# Reading a nanobody interface with PilT, swap by swap

The target was a Bacillota protein annotated as twitching motility protein PilT, and the sequence used may represent a single domain.

Target sequence: MVTLIIGKKGSGKTKKLIEMANAAVKKSDGNVVVIEKGLKLTYDISHRARLVDIDAYGVQGMDGLYGFISGICAGNYDVTDLFIDSTLKIIGSDSAVLSSLVEKANALSELANTKILLSVSLDQNELPEGIKAEIAEI

The binding site was a mostly helical surface, bordered by loops and strands, where glycines lay among aromatic and aliphatic side chains. The binder was a 117-residue nanobody, with three variable loops (CDR1, CDR2 and CDR3) on a supporting framework.

Starting binder sequence: QVQLQESGGGLVQAGGSLRLSCAASGSISESYIIGWYRQAPGKQRELVAVIARRLKFYADSVKGRFTISRDNAKNTVYLQMDSLRPEDTAVYYCNAFDLSSDLGPYWGQGTQVTVSS

Predicted complex (target, then binder):
């Protein structure tokens, strides 16, 4: 099941994502991929992880992001963990679009046997009702 | 270093078909993730299709009409575009990268597709 890291700007989401990604690197028998805008996490994330600047690929919107992460998970290097920072900056702030992304990401996670974690700038009361995701505590 | 060259664009009537080719210099291994992107005038570039090994993914706007495929012997990736619509008019770019070897992204120069009504 997809995991969400939630909270408003300045709540500690990025710090939590860094902690989880570095922990995943230590435990993973495969590859850990971190998708971000602008490679801002270079000095905070283990060099064993793969940092991807999504802006270098011109990817935007839910279809773009889903197609991009589907390609990564289908690659020949056993992606065990996929972290996406700044999710709403990539797909937009529409809650229906977020629900659709989570649904698609849950299916991808099961098919590829990949843990998928999304950082989302929302409080819990702003999440779409019935969203099928685990919430990571900050 | 990989160089990508798109070809196969042109003018076609709505409902028609085109096949785009993305030829790579040297071998592109199976670990490469290869995508087709498009950019219409005044719009941002958008992902159209991705091929990674045997798996293929399509943007919702092209599902059922476009098919991505790969011919390893020719070192070429194709985009078969059927049932073309005027909104498919754009410059089409291919892109390749390999996260396992930290290679790319490599971009082609693009090929124009124009669909007349």
């Amino acid at each position: 099941m997809v995991t969400l890291i939630i909270g408003k700007k300045g709540s500690g989401k990025t710090k939590k994502l860094i902690e989880m990604a570095n922990a995943a690197v230590k435990k993973s028998d495969g590859n850990v991929v971190v998708i971000e805008k602008g490679l801002k996490l270079t000095y905070d994330i283990s060099h064993r992880a793969r940092l991807v600047d999504i802006d270098a690929y011109g990817v935007q919107g839910m279809d773009g992001l889903y197609g991009f992460i589907s390609g990564i998970c289908a690659g020949n290097y056993d992606v065990t963990d996929l972290f996406i920072d700044s999710t709403l900056k990539i797909i937009g702030s529409d809650s229906a679009v977020l629900s659709s992304l989570v649904e698609k990401a849950n299916a991808l996670s099961e098919l590829a046997n990949t843990k998928i974690l999304l950082s989302v700038s929302l409080d819990q009361n702003e999440l779409p009702e019935g969203i099928k995701a685990e919430i990571a505590e900050i | 270093q990989v160089q990508l060259q798109e070809s196969g664009g042109g003018l076609v009537q709505a409902g028609g078909s085109l096949r785009l080719s993305c030829a790579a210099s040297g071998s592109i291994s199976e670990s490469y993730i290869i995508g087709w992107y498009r950019q219409a005038p005044g719009k941002q570039r958008e992902l159209v299709a991705v091929i990674a090994r045997r798996l293929k993914f399509y943007a919702d706007s092209v599902k059922g009409r476009f098919t991505i495929s790969r011919d390893n012997a020719k070192n070429t990736v194709y985009l078969q575009m059927d049932s073309l619509r005027p909104e498919d008019t754009a410059v089409y770019y291919c892109n390749a990268f390999d996260l396992s070897s930290d290679l790319g992204p490599y971009w082609g120069q693009g090929t124009q597709v124009t669909v007349s009504s």

All structures and binding outcomes described here were computational estimates, and none was measured. Numbering runs sequentially along each chain and does not follow an antibody scheme.

In the starting model, binder I33, A52, L55 and F57 lay along the target helix spanning D63 to G75. Binder F97, P105 and W107 gathered around target Y57, while binder L99 reached the strand carrying target R50.

A script chose the swaps, all in the binder. Each candidate was compared with the parent sequence, meaning the best design up to that point.

## 1. L99Q

L99 in CDR3 made a backbone hydrogen bond to target R50 and nestled against target V52, I72 and Y77. Swapping it for glutamine was predicted to be damaging, and the parent sequence stayed.

No reliable binding arrangement emerged, so new contacts could not be read. A polar amide may have been a poor substitute for leucine among these largely hydrophobic neighbours, since burying it means giving up hydrogen bonds to water.

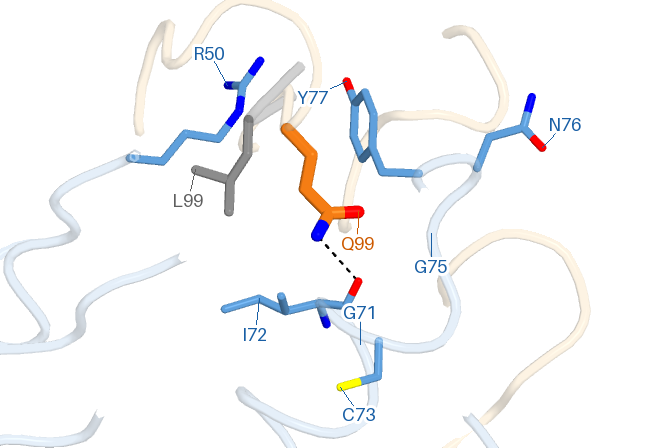
L99Q near target R50, I72 and Y77, with the old side chain in gray, the new one in orange and target residues in blue. Dashes in these pictures mark polar contacts in a single prediction; the text counts only contacts that most of the models share.

## 2. R54S

R54 in CDR2 had no consistent contact with the target. Serine here was predicted to be strongly advantageous, and R54S entered the parent sequence.

S54 also stayed off the target, but contacts shifted elsewhere. Binder R53 gained a hydrogen bond to the backbone of target G75 and contact with target Y77, which binder L99 and S100 released. Binder F57 picked up target D63. The benefit was probably indirect, perhaps because a small, uncharged residue let CDR2 settle differently.

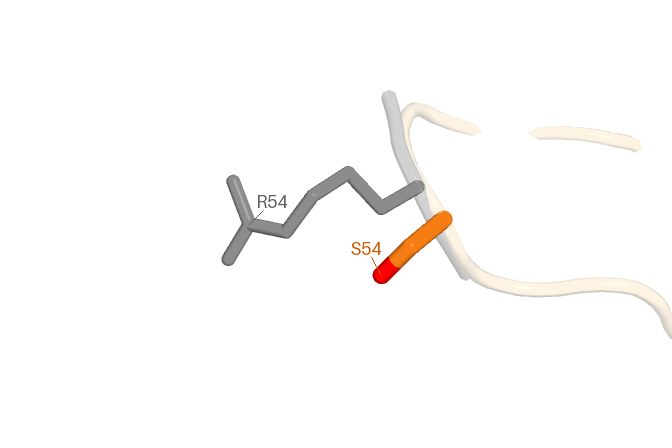
R54S, with no target residue close enough to be drawn.

## 3. I33L + A52S + F57W + L99Y

I33 in CDR1 touched target G71 and I72. In CDR2, A52 met target G71 and A74, and F57 covered target D63, Y66 and G67. Binder L99 contacted target V33, V52 and I72, alongside its backbone bond to target R50. The combination was predicted to be severely damaging and was dropped.

The complex could not be modelled with confidence. Larger rings may have crowded the interface, although no individual swap could be blamed.

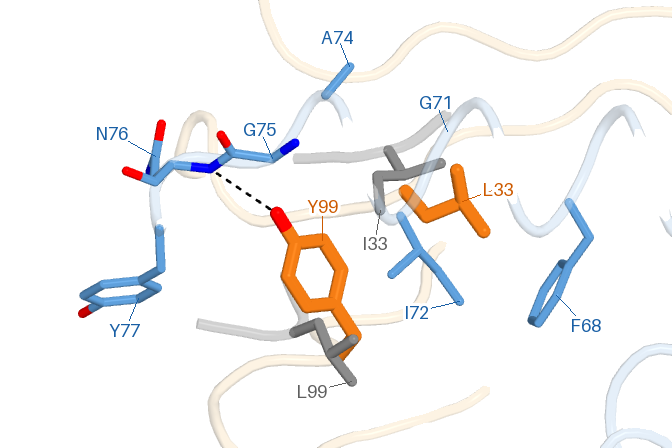
L99Y and I33L near target F68, G71, I72 and Y77.

## 4. D102G

D102 in CDR3 made no lasting target contact. Its replacement by glycine was predicted to be highly damaging, leaving the parent sequence unchanged.

G102 only grazed target R50, which did not explain so large a loss. Removing a negative charge near that arginine, or loosening the loop, might have mattered in this sequence background.

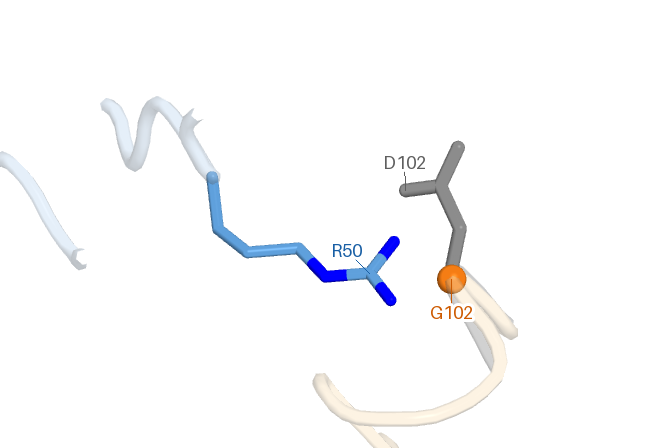
D102G beside target R50.

## 5. K56R

K56 in CDR2 did not consistently touch the target. Arginine, which keeps the positive charge but spreads it over a flat group, was predicted to be advantageous. K56R was carried forward with R54S.

R56 found no regular partner on the target either, so the contacts left this gain unexplained.

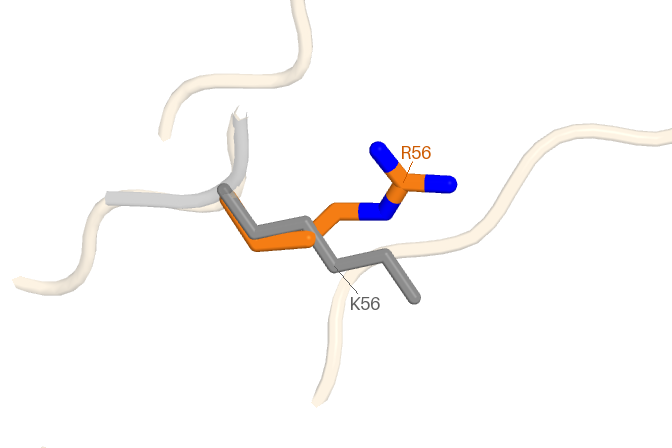
K56R, with no target residue within drawing distance.

## 6. S31G + D98L + S101A + D102G

S31 in CDR1 made a backbone hydrogen bond to target N76, and D98 in CDR3 also hydrogen-bonded to that residue. S101 and D102, further along CDR3, had no stable target contacts. Together the swaps were predicted to be advantageous, and all four joined the parent sequence.

G31 brushed target G75, A101 and G102 brushed target R50, and L98 had no steady partner. Binder L99 traded packing against target V52 for target R50 and N76, while framework Y37 gained target Y57. The loops may have rearranged, but no single swap could take the credit. D102G had been unfavourable alone, so a swap's solo result need not forecast how a combination containing it fares.

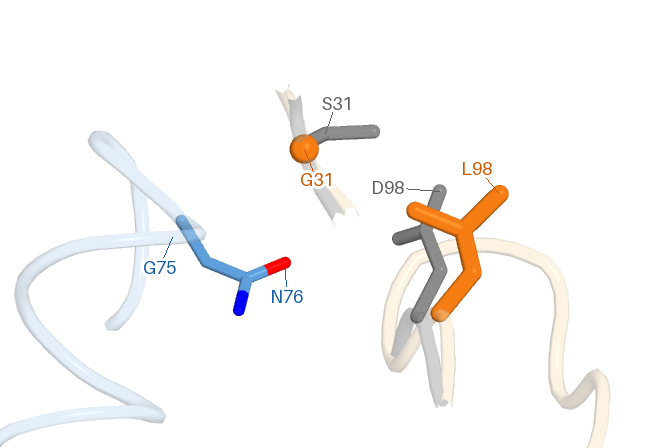
S31G and D98L near target G75 and N76.

## 7. G31L + L55V + F97S + P105S

Binder G31 skimmed target G75, and L55 in CDR2 rested on target S70 and A74. In CDR3, F97 contacted target Y57, F68 and I72, and P105 leaned on target Y57. This candidate was predicted to be very damaging and was set aside.

It yielded no trustworthy placement. Losing the F97 ring from a hydrophobic cluster was a plausible cause, though inseparable from the other swaps.

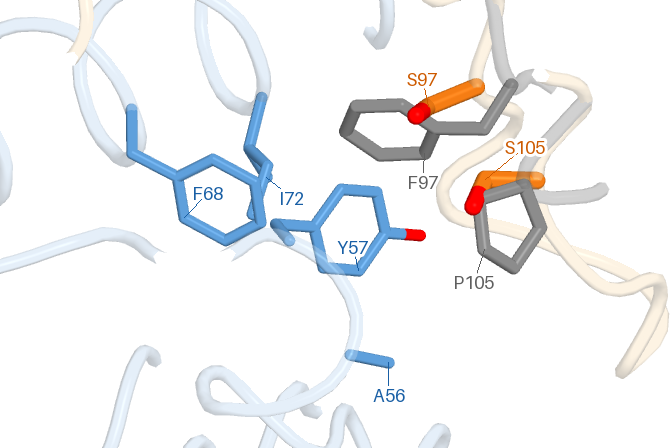
F97S and P105S, overlaid on the parent's pose, near target Y57, F68 and I72.

## 8. L55F

Binder L55 lay against target S70 and A74 on the helix. Enlarging it to phenylalanine was predicted to be damaging, so leucine remained.

F55 kept those neighbours and added target G71, but binder R53 lost its packing against target A74. The rigid ring may have gained surface at the expense of a nearby residue's fit.

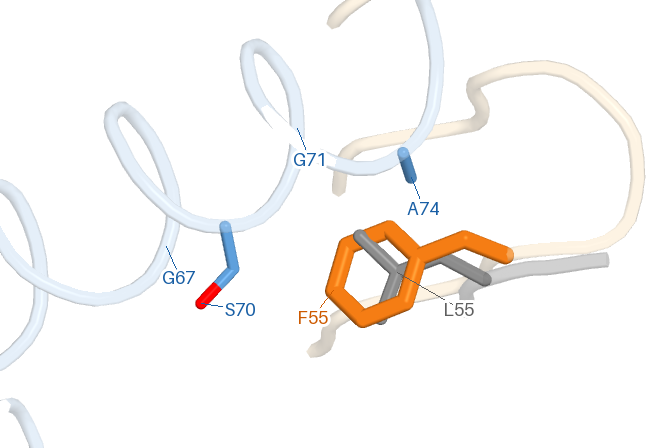
L55F beside target G67, S70, G71 and A74.

## 9. I33F + R53N + L55E + N95R

Binder I33 touched target G71 and I72, and binder L55 touched target S70 and A74. R53 in CDR2 hydrogen-bonded to the backbone of target A74 and G75, packing against them and target Y77. N95, at the base of CDR3, met target Y57. Changing all four was predicted to be severely damaging, and none was kept.

No dependable complex was obtained. New charges beside nonpolar surface, added bulk and loss of the arginine's reach could each have contributed.

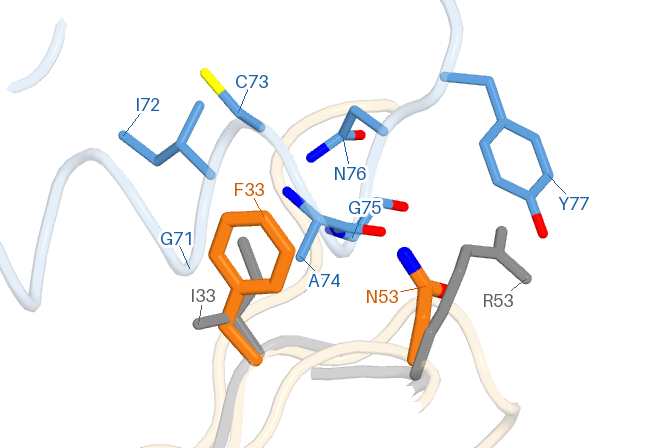
I33F and R53N, overlaid on the parent's pose, along target G71 to Y77.

## 10. G31T + F97R + L99F + P105V

Binder G31 lightly touched target G75. Binder F97 sat among target Y57, F68 and I72, with binder P105 also on that tyrosine. Binder L99 contacted target R50, I72 and N76 and made a backbone bond to the arginine. The set was predicted to be heavily damaging, and the parent sequence stood.

The binder's position was too uncertain to assign contacts. Putting a charge into the hydrophobic surroundings of F97 was one possible cause among several.

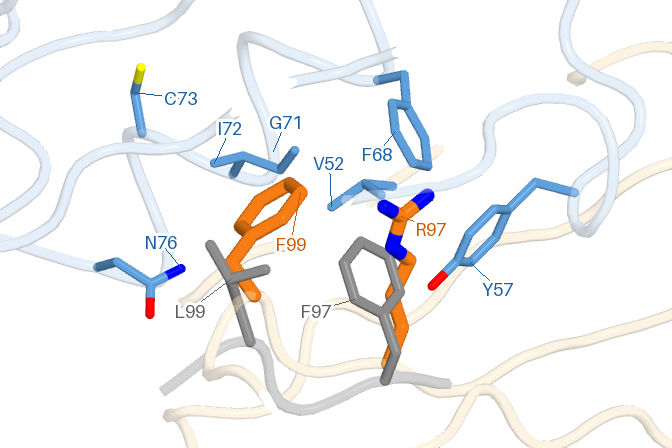
L99F and F97R, overlaid on the parent's pose, near target V52, Y57, F68 and I72.

## 11. V50H + N95K + S100D + G102S

V50 in CDR2 grazed target G67 and G71. In CDR3, N95 contacted target Y57, S100 made a backbone hydrogen bond to target R50, and G102 just reached the same arginine. These swaps were predicted to be strongly damaging and were discarded.

Without a credible model of the complex, the cause stayed open. Histidine may have been too large where the target's glycines allowed a close approach.

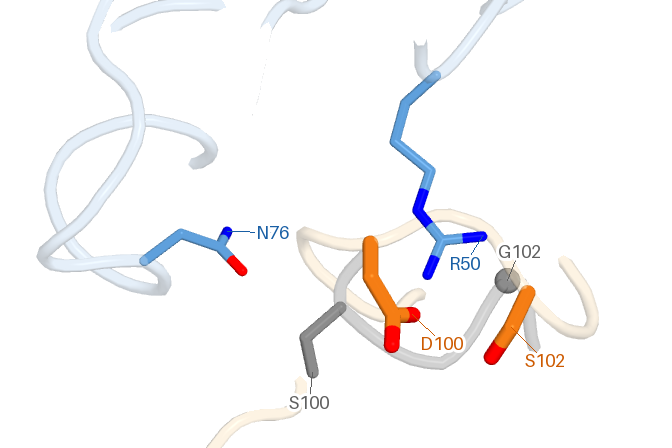
S100D and G102S, overlaid on the parent's pose, near target R50 and N76.

## 12. G102P

Binder G102 had only a glancing contact with target R50. Proline was predicted to be damaging here, and glycine was retained.

P102 had no consistent target contact. Binder F97 gained target V52, binder P105 gained target A56, and framework W107 hydrogen-bonded to that alanine's backbone. Meanwhile, binder Y37 lost target Y57 and V59, and binder A52 lost target A74. Proline restricts the backbone and may have reshaped CDR3 enough to shift the whole binder.

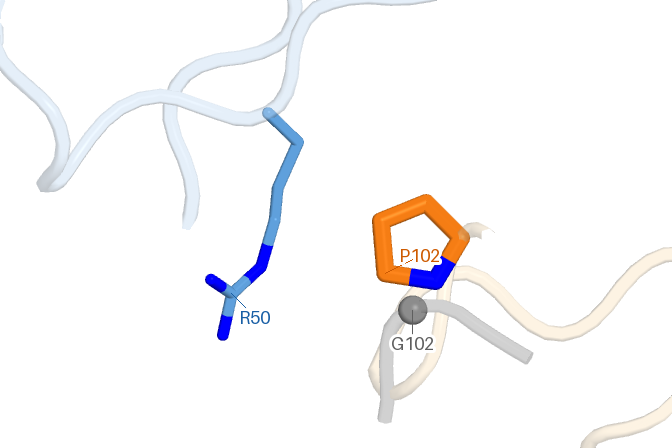
G102P near target R50.

## 13. S100Q

Binder S100 engaged target R50 through a backbone hydrogen bond. Glutamine was predicted to be tolerated, with essentially no change, so the parent sequence was kept.

Q100 preserved that bond, although binder Y37 lost target V59. A main-chain interaction can survive a change of side chain, which probably accounted for the tolerance.

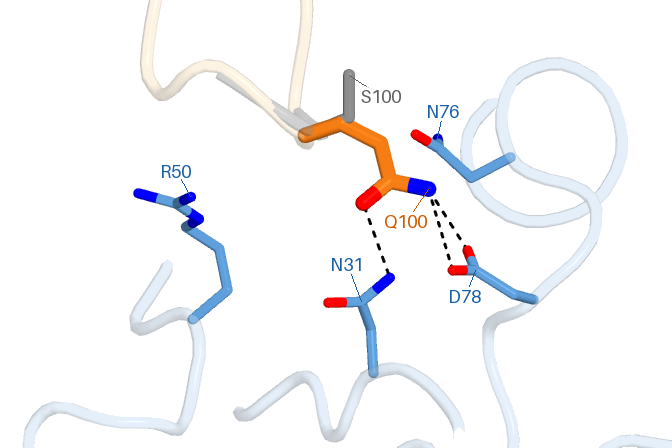
S100Q near target N31, R50, N76 and D78.

## 14. I33Y

Binder I33 fitted against target G71 and I72. The swap to tyrosine was predicted to be damaging and was not adopted.

Y33 contacted target F68 and G71, and binder S100 gained a hydrogen bond to target N76. However, binder L99 lost that asparagine, and binder Y37 and N95 lost target Y57. The longer side chain may have acted as a wedge, disturbing the packing nearby.

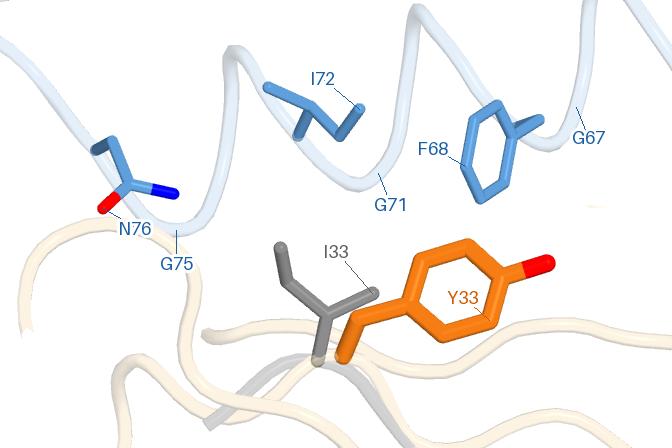
I33Y near target F68, G71, I72 and N76.

## 15. P105F

P105 in CDR3 rested on target Y57. Phenylalanine in its place was predicted to be severely damaging, so proline stayed.

No convincing bound structure resulted. Proline both constrains a loop and stacks well against aromatic rings, and a bulkier hydrophobic residue may have failed in either role.

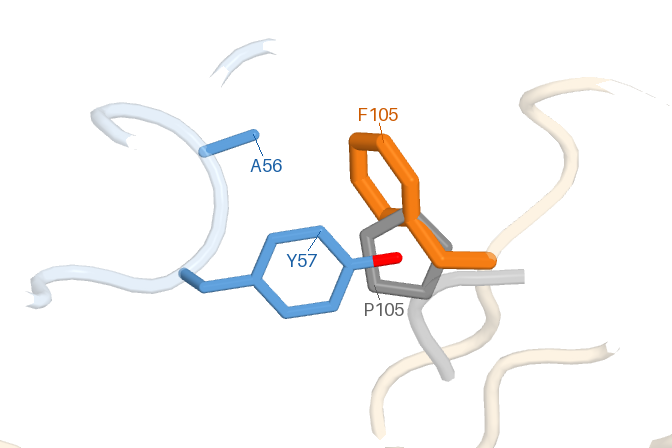
P105F beside target A56 and Y57.

## 16. R53I

Binder R53 hydrogen-bonded to the backbone of target A74 and G75 and lay against both, as well as target Y77. Isoleucine was predicted to be highly damaging and was rejected.

I53 retained only packing against target G75. Binder Y37 lost target Y57 and V59, and binder N95 also lost target Y57. The C-terminal end of a helix exposes backbone carbonyls that suit a positively charged hydrogen-bond donor, so arginine probably supplied an anchor that isoleucine could not.

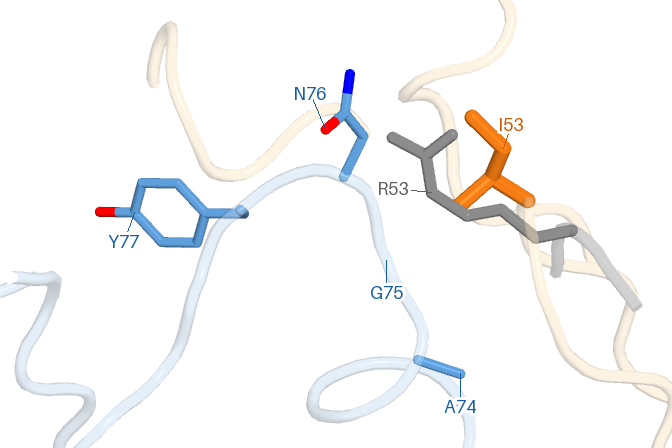
R53I near target A74, G75, N76 and Y77.

## The resulting design

Candidate 6 was the best overall, carrying S31G + R54S + K56R + D98L + S101A + D102G. Relative to the start, these swaps were predicted to be strongly advantageous, and the interface was modelled with confidence.

Final binder sequence: QVQLQESGGGLVQAGGSLRLSCAASGSISEGYIIGWYRQAPGKQRELVAVIARSLRFYADSVKGRFTISRDNAKNTVYLQMDSLRPEDTAVYYCNAFLLSAGLGPYWGQGTQVTVSS

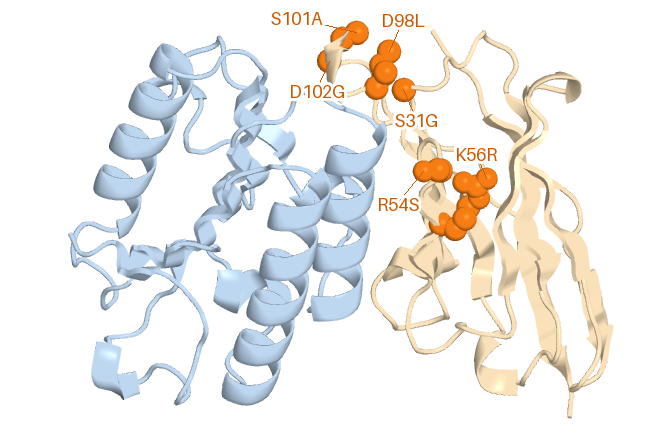
The whole final complex, with the target in pale blue, the binder in pale orange and side chains that differ from the start as orange spheres.

## What this target wants from a binder

The predictions favoured compact hydrophobic side chains against the target helix around G71, I72 and A74, supplied by binder I33, A52, L55 and L99. Binder L47 and F57 covered the earlier turns, though their individual importance was not tested. At the helix end, the models preferred the long, positively charged donor at binder R53.

Target Y57 formed another centre, surrounded by binder Y37, N95, F97, P105 and W107. The best model paired it mainly with aromatic rings and a proline, of which only the proline was tested alone. Binder L99 and S100 held target R50 through backbone hydrogen bonds, and position 100 accepted either serine or glutamine.

The predicted gains came from the margins of the interface: serine at binder position 54, arginine at 56, and the joint changes at 31, 98, 101 and 102. The predictions argued against larger aromatic residues at binder positions 33, 55 and 105, a polar glutamine at 99, isoleucine at 53, and proline at 102, as well as D102G made alone. Overall, they favoured preserving the close-fitting core while adjusting the loop residues around it.